# A minibinder and its variants against a DUF2024 family protein

The binder covers a surface built mostly from β-strands on a DUF2024 family protein from Pseudomonadaceae. Histidines and charged side chains lie there beside a patch of leucine and isoleucine.

Target sequence: MEVKIFDTHVRTRDGRYLHFDVLVTEELGARAGEFARRWLAGRGIDEADISQGHCSYCHSEIATAEVAEAIRLHGHYILPLEGC

Starting binder, 94 residues: VKKRSRYELSVRLDENREPVARNDVSSEALDRLFRLASEALGREGIHSFTFTLEELKAITRRVLETESDQEVRGIASFLLYSHVRYGSSGLSIQ

Folding the sequences together gives this model.
Amino acid sequence: MEVKIFDTHVRTRDGRYLHFDVLVTEELGARAGEFARRWLAGRGIDEADISQGHCSYCHSEIATAEVAEAIRLHGHYILPLEGC
Amino acid sequence: VKKRSRYELSVRLDENREPVARNDVSSEALDRLFRLASEALGREGIHSFTFTLEELKAITRRVLETESDQEVRGIASFLLYSHVRYGSSGLSIQ
Repeated sequence: MEVKIFDTHVRTRDGRYLHFDVLVTEELGARAGEFARRWLAGRGIDEADISQGHCSYCHSEIATAEVAEAIRLHGHYILPLEGC
Repeated sequence: VKKRSRYELSVRLDENREPVARNDVSSEALDRLFRLASEALGREGIHSFTFTLEELKAITRRVLETESDQEVRGIASFLLYSHVRYGSSGLSIQ
């Protein structure tokens, strides 16, 4: 299973910085930003809390078993990198 | 004298010779990333990707603060992602 990695950077109005990746199949690539917003909302960060946000395609790779399972169950996988 | 105008960053897990991740980058973006890394870390002569996780975080913050070029940002993202996901030992430039 090949996945696309979307690089996501968020700065909140209270000065927090979050960096995480959204992993999806090609078919769901257009929804990567939606998945990022959904994940942030689950962490209590709504769009009103965000002063700057950016989500863009980085690269593709072969999914590991963990990533493939998450995609099978939820359509995406979130990899926290910093501030999460 | 530069030998190539483009490079491929790739990650291999081990005896499986196929890369699991690849990123095609220009030599200009790579040079810019190394300059920003030097600034972020206070080190001169950086020519390789032997960074710790904390160094990669510092480099990424510097890149985001000073650079809008998506290719340069993309290199920083790839390096940090690869380090978190796979560690530094599988990363190569070709």

At the start, the binder's helix 2 meets target His9, Tyr17 and Glu82, while helix 3 lies across target residues including Ile5, His59, Glu61, Leu79 and Leu81. All structures and binding effects here come from computation, not measurement. Every mutation is in the binder, and each variant is made from and compared with the running best, initially the starting design.

## Leu64Val and Tyr81Phe

Do Leu64Val and Tyr81Phe leave predicted binding better or worse than the running best?

Result: Neither; it looks about equal, so the starting design stays. In helix 2, the shorter valine keeps target His9 but loses Tyr17. In helix 3, phenylalanine still rests against target Ile5, Glu61 and Leu79, but lacks the hydroxyl to hydrogen-bond with Glu61 and loses Asp21 and His59. Binder Val84 also loses target Leu79. The contacts do not explain why these losses cost so little.

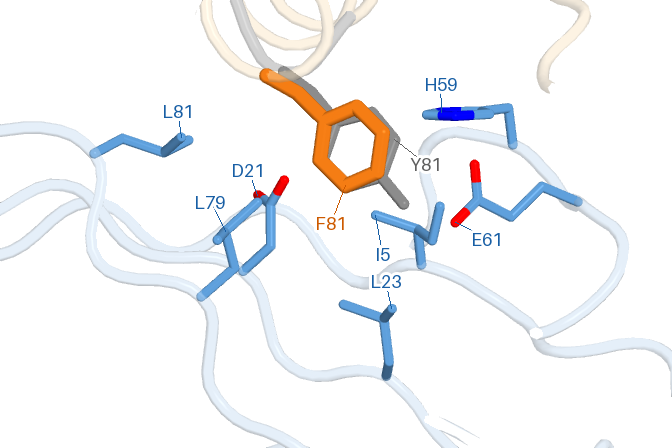
Tyr81Phe, with the old side chain gray, the new one orange and target residues blue, including Ile5, His59, Glu61 and Leu79. In every panel, a dashed line is a polar contact in that particular model; the text follows the consensus of the predictions, so the two can differ.

## Ala21Asn and Lys57Leu

Is binding better after Ala21Asn and Lys57Leu, or not?

Result: No, it is predicted to be worse. Ala21 in binder strand 2 grazes target His59 and Glu61, while Lys57 in binder helix 2 lies against target Glu82. The variant cannot be placed reliably. Losing a positive charge beside glutamate may hurt, though the asparagine could also contribute.

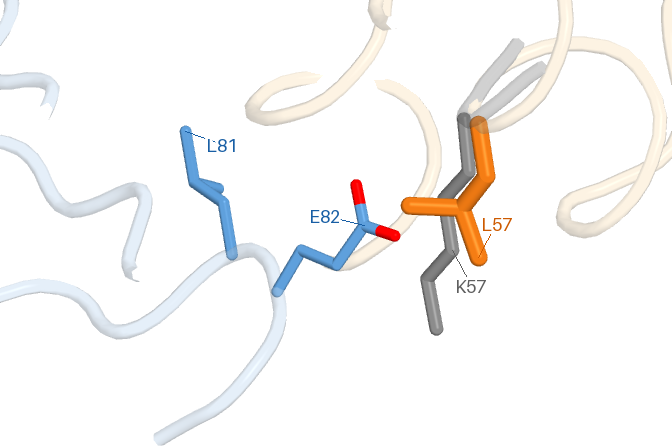
Lys57Leu, overlaid on the earlier design's pose, beside target Leu81 and Glu82.

## Val20Gly and Arg85His

What do you predict Val20Gly and Arg85His do to target engagement?

Result: Probably weaker engagement. Binder Val20, in strand 2, skims target Glu61 and Ile62, and binder Arg85, in helix 3, hydrogen-bonds to target Thr64. The new contacts are uncertain. Histidine may be too short to reach that threonine, and glycine may loosen the strand.

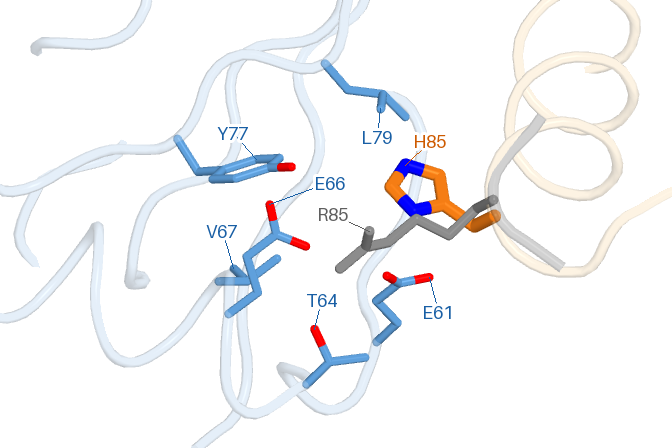
Arg85His, superimposed on the earlier pose, near target Glu61, Thr64, Val67 and Leu79.

## Val84Tyr

Does Val84Tyr leave the binder's affinity intact?

Result: No, predicted affinity drops. The valine, in helix 3, nestles against target Leu79 and Leu81, and with tyrosine no dependable arrangement emerges. This hydrophobic patch seems to suit a compact side chain better than a large ring with a polar tip.

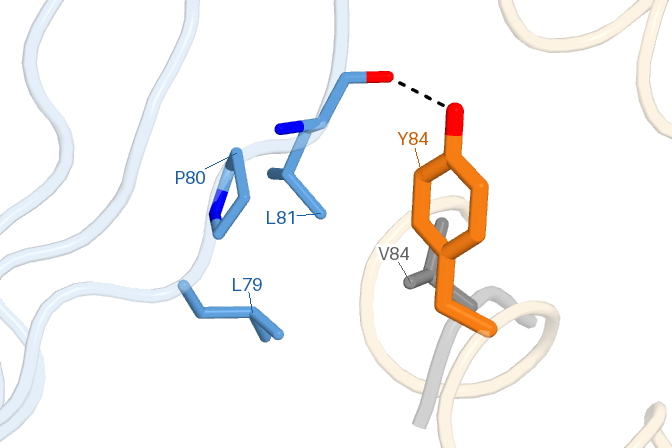
Val84Tyr beside target Leu79, Pro80 and Leu81.

## Arg73Glu and Phe78Glu

With Arg73Glu and Phe78Glu, is binding better or worse than the running best?

Result: Worse, by prediction. In binder helix 3, Arg73 brushes target His54 and Phe78 leans on target His59. The variant's position is unresolved. It gives up an aromatic contact and brings two negative charges toward a surface bearing target Asp7, Asp21 and Glu61; either effect could be costly.

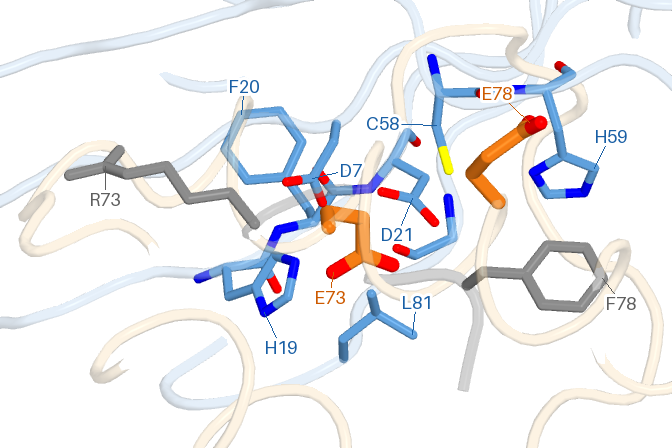
Phe78Glu and Arg73Glu, overlaid on the earlier pose, with target Asp7, His19, Asp21 and His59.

## Ala21Ile and Arg73Lys

Is binding better after Ala21Ile and Arg73Lys, or not?

Result: Not better; predicted binding is about unchanged, and neither mutation is kept. Isoleucine trades faint contact with target His59 and Glu61 for faint contact with Ser60. Lysine preserves the positive charge and the light touch on target His54. Binder Val20 settles against target Glu61, with no evident net benefit.

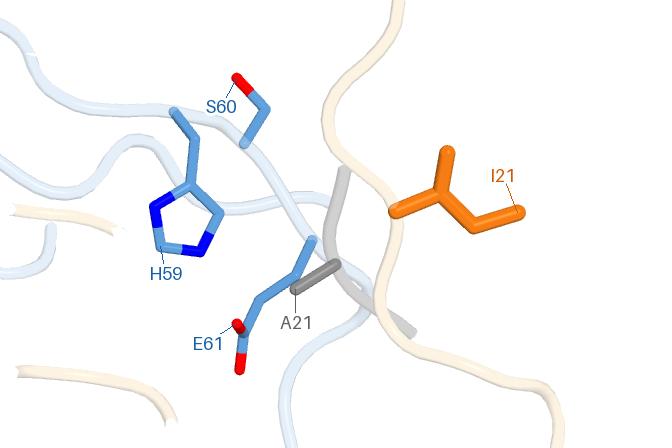
Ala21Ile next to target His59, Ser60 and Glu61.

## Ala21Asn and Phe78His

What consequence would you expect from Ala21Asn and Phe78His for target engagement?

Result: Weaker engagement is predicted. The original alanine and phenylalanine both meet target His59, the alanine only lightly, and their replacements give no trustworthy complex. More polar side chains may suit this spot poorly. Ala21Asn again comes with a partner, so its own effect is unknown.

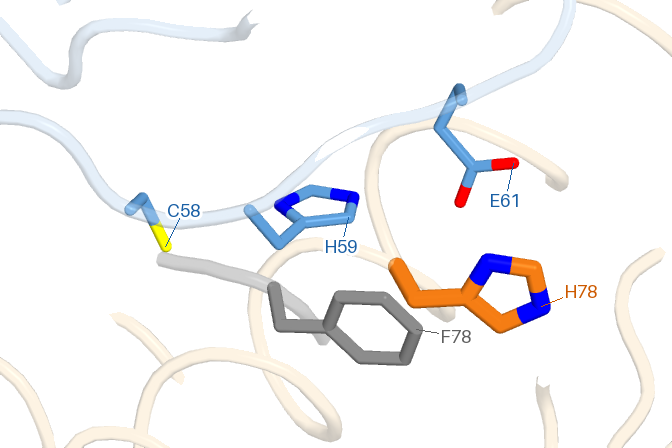
Phe78His with target Cys58, His59 and Glu61.

## Tyr81Leu

Does affinity remain intact after Tyr81Leu?

Result: No, computed affinity falls. The tyrosine spans target Ile5, Asp21, His59, Glu61 and Leu79 and hydrogen-bonds to Glu61. Leucine's contacts cannot be assigned with confidence. Since phenylalanine is tolerated alongside Leu64Val, the likeliest cause is loss of the broad, flat ring.

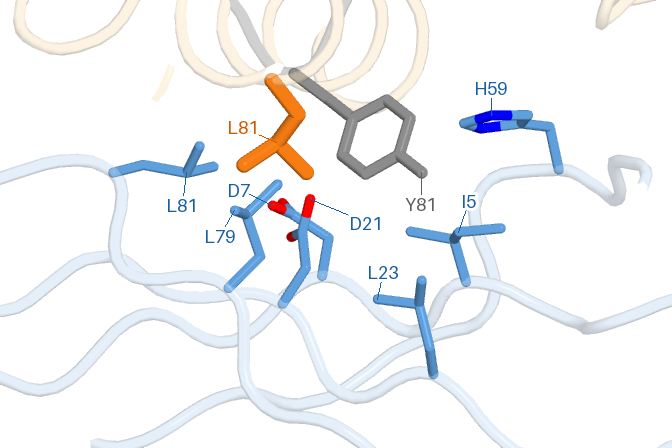
Tyr81Leu, placed on the earlier pose, among target Ile5, Asp21, His59 and Leu79.

## Lys57Ile

Does Lys57Ile leave binding better or worse than the running best?

Result: Worse, as modelled. Lysine lays a flexible, positively charged chain against target Glu82, whereas the isoleucine variant has no clear docking position. With only one mutation present, this suggests that a short, branched hydrocarbon is a poor partner for the acidic site.

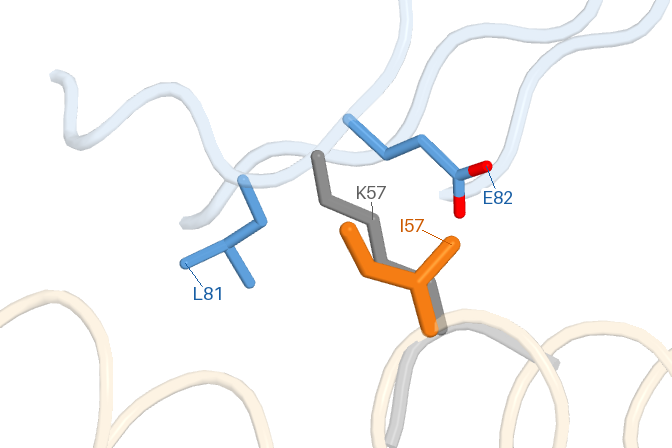
Lys57Ile, overlaid on the earlier pose, near target Leu81 and Glu82.

## Arg22Tyr and Tyr81Phe

Is binding better with Arg22Tyr and Tyr81Phe, or not?

Result: No, the prediction is worse. Binder Arg22, in strand 2, only grazes target His59 and Ser60, while binder Tyr81 hydrogen-bonds to target Glu61. The new interface is uncertain. Removing both a positive charge and a hydroxyl near that glutamate may matter, but their shares cannot be separated.

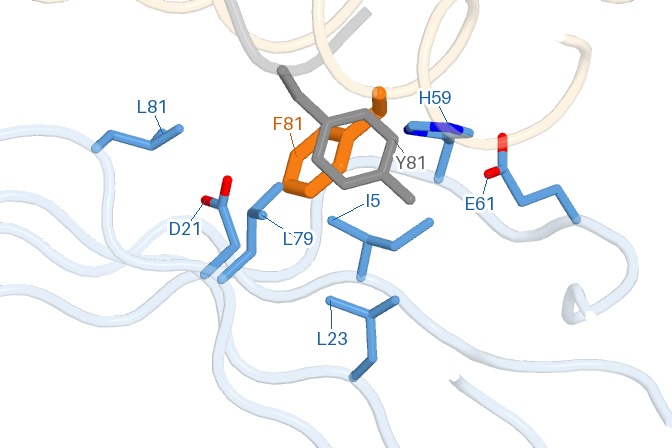
Tyr81Phe among target Ile5, Asp21, His59, Glu61 and Leu79.

## Glu8Asn and Val20Ile

How would you expect Glu8Asn and Val20Ile to affect target engagement?

Result: Engagement is expected to weaken. Binder Glu8, in strand 1, has no lasting target contact, and binder Val20 scarcely reaches target Glu61 and Ile62. The variant cannot be positioned reliably, and these sparse contacts do not explain the decline.

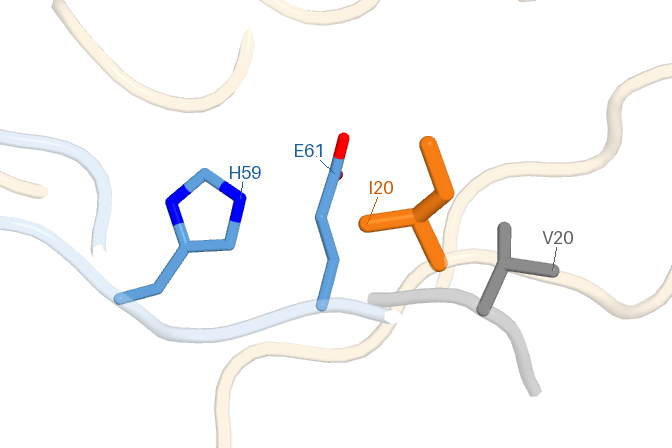
Val20Ile, superimposed on the earlier pose, beside target His59 and Glu61.

## Lys57Arg and Thr60Ser

Do Lys57Arg and Thr60Ser leave affinity intact?

Result: Predicted affinity actually increases, by a large margin, and this variant becomes the running best. Arginine keeps the contact with target Glu82 and adds a hydrogen bond to the backbone of target Leu81. Its guanidinium group retains the charge while offering more reach and more hydrogen-bond donors.

Also in helix 2, the old threonine brushes target His9, Tyr17 and His19, and serine brushes only His19. The backbone bond is a plausible source of the gain, but the credit belongs to the pair.

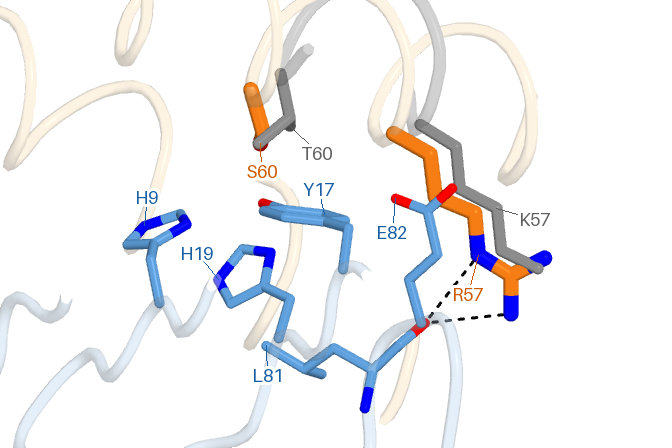
Lys57Arg and Thr60Ser with target His9, Tyr17, His19, Leu81 and Glu82.

## Leu64His

Does Leu64His leave the binder holding the target better or worse than the running best does?

Result: Better, by prediction, and the mutation is carried forward. Leucine rests on target His9 and Tyr17; histidine keeps His9 and meets His54 instead of Tyr17. Neighbouring binder Glu65 gains a salt bridge to target Arg11. A polar side chain may fit these polar surroundings better, and part of the benefit may come through that neighbour.

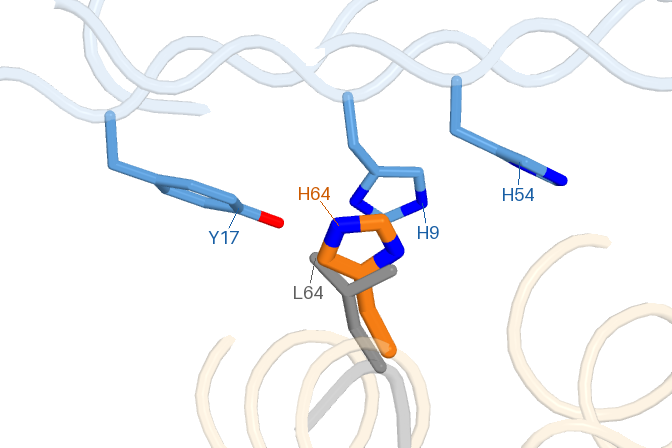
Leu64His among target His9, Tyr17 and His54.

## Arg61Ile and Gln70Thr

Is binding better after Arg61Ile and Gln70Thr, or not?

Result: No, it is predicted to be far worse. Binder Arg61, in helix 2, lies on target Tyr17 and forms a salt bridge with Glu82, despite the like charge of target Arg11 nearby. Binder Gln70, in helix 3, only skims target His54 and Ser56 here. No convincing complex emerges. Isoleucine cannot make the salt bridge, a likely cost, though the threonine may add to it.

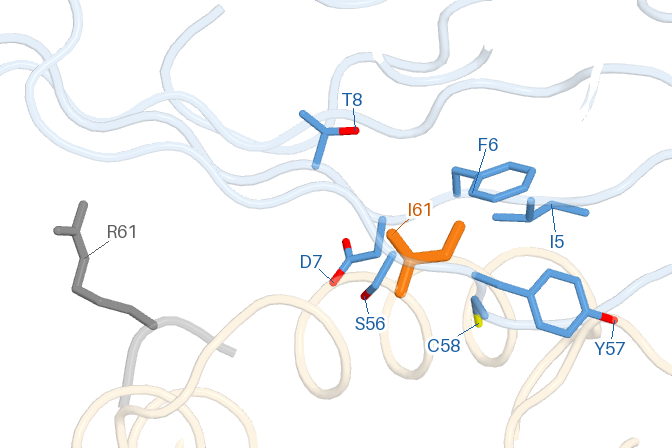
Arg61Ile, overlaid on the earlier pose, with target Ile5, Asp7, Ser56 and Cys58.

## Gln70His and Tyr81Phe

What do you predict for target engagement after Gln70His and Tyr81Phe?

Result: Much weaker engagement is predicted. Binder position 70 shifts its faint contact from target His54 and Ser56 to Tyr57. Phenylalanine keeps the tyrosine's packing against target Ile5, Leu23, His59, Glu61 and Leu79 and adds Asp21, but loses the hydrogen bond to Glu61. That loss is tolerated alongside Leu64Val in the starting design, so the contacts do not fully explain this large drop.

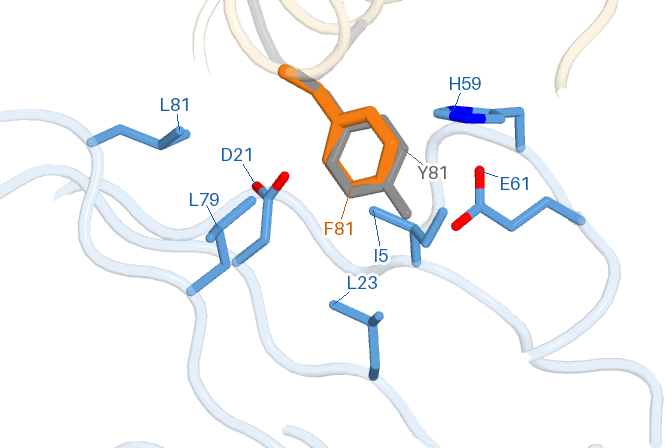
Tyr81Phe surrounded by target Ile5, Asp21, Leu23, His59, Glu61 and Leu79.

## His64Ser and Ile93Leu

Is affinity left intact by His64Ser and Ile93Leu?

Result: Computed affinity in fact rises, and both mutations enter the running best. Serine keeps target His9, gives up His54 and hydrogen-bonds to Arg11, while binder Arg73 loses a hydrogen bond to target His54. Position 93, in binder strand 3, makes no stable target contact before or after. A small hydroxyl-bearing residue accepting a bond from arginine could explain the gain, although neither mutation is tested alone.

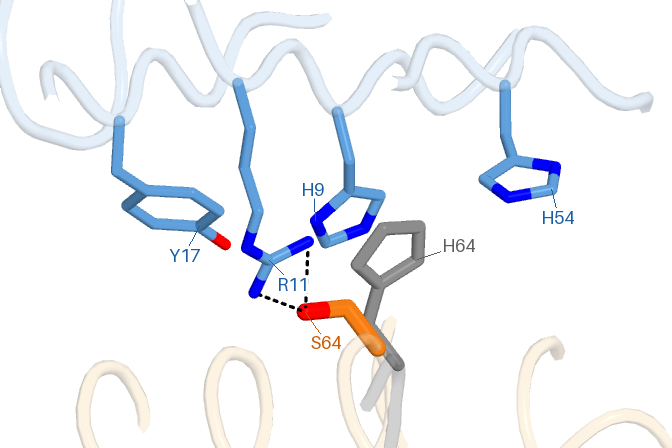
His64Ser with target His9, Arg11, Tyr17 and His54.

## Arg61Ile and Arg85Val

Do Arg61Ile and Arg85Val leave binding better or worse than the running best?

Result: Far worse, as modelled. Binder Arg61 now rests on target Tyr17, near Arg11, without its earlier salt bridge. Binder Arg85 hydrogen-bonds to target Thr64 and lies against Leu79. The variant's placement is uncertain, but both replacements lack arginine's reach, charge and hydrogen bonding. Both variants containing Arg61Ile fall sharply, which casts suspicion on it without isolating it.

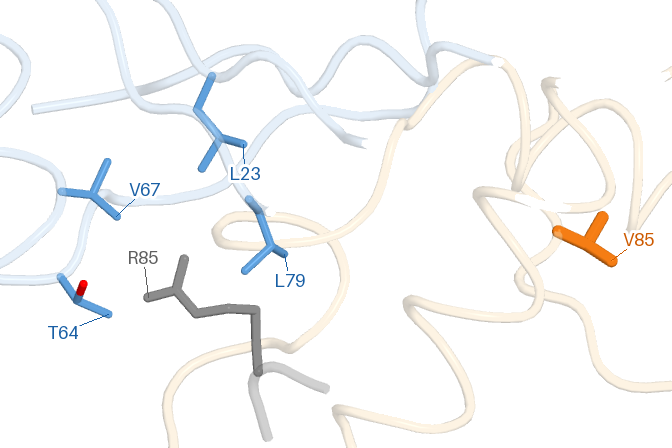
Arg85Val, placed on the earlier pose, near target Leu23, Thr64, Val67 and Leu79.

## Ala21Leu and Phe78Val

Is binding better after Ala21Leu and Phe78Val, or not?

Result: No, predicted binding is far worse. Leucine presses on target His59, which alanine only grazes, and valine still meets His59 as phenylalanine does. Binder Arg73 regains its hydrogen bond to target His54, while binder Gln70 loses one that it makes to target Ser56 in the running best. Exchanging the ring for different bulk may shift helix 3, but the contacts leave the size of the drop unexplained.

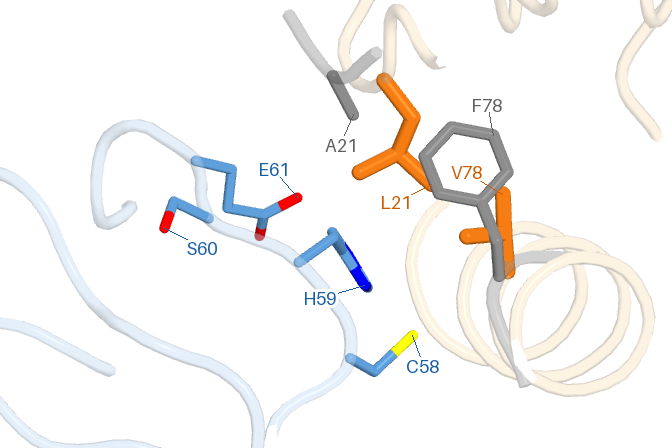
Ala21Leu and Phe78Val beside target Cys58, His59, Ser60 and Glu61.

## The overall best design

The best design carries Lys57Arg, Thr60Ser, Leu64Ser (by way of histidine) and Ile93Leu. It is predicted to bind far better than the start, with a confidently modelled interface.

Final sequence: VKKRSRYELSVRLDENREPVARNDVSSEALDRLFRLASEALGREGIHSFTFTLEELRAISRRVSETESDQEVRGIASFLLYSHVRYGSSGLSLQ

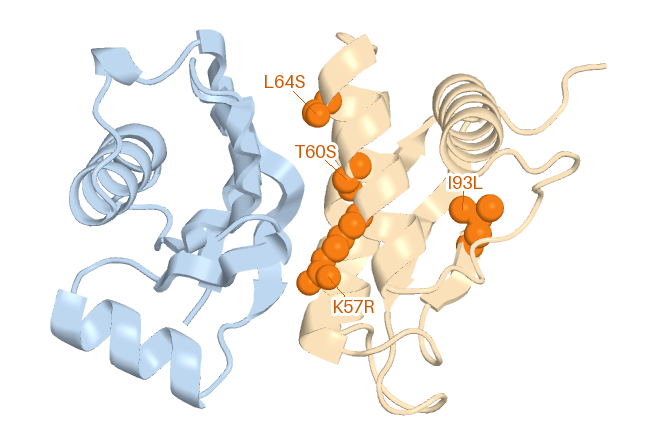
The whole final complex, with the target pale blue, the binder pale orange and side chains that differ from the start as orange spheres.

## What does this target want from a binder?

On binder helix 2, the predictions favor polar and charged side chains. Arg57 reaches target Glu82 and the Leu81 backbone, and is favored together with binder Ser60. Binder Arg61 covers target Tyr17. Position 64 does best with a polar residue against target His9, and in the best design binder Ser64 and Glu65 both engage target Arg11.

On binder helix 3, they favor keeping aromatic Phe78 against target His59, Tyr81 across target Ile5, Leu23, Glu61 and Leu79, compact Val84 on the target's leucine pair, and long Arg85 reaching target Thr64. Binder Gln70 hydrogen-bonds to target Ser56. Binder Ser77, Leu80 and Tyr86 also form part of the interface but are never varied.

Single mutations argue against isoleucine at binder position 57, leucine at 81 and tyrosine at 84. With less certainty, paired mutations argue against shortening Arg61 or Arg85 and against replacing Gln70 or Phe78. No variant that alters binder strand 2 improves predicted binding.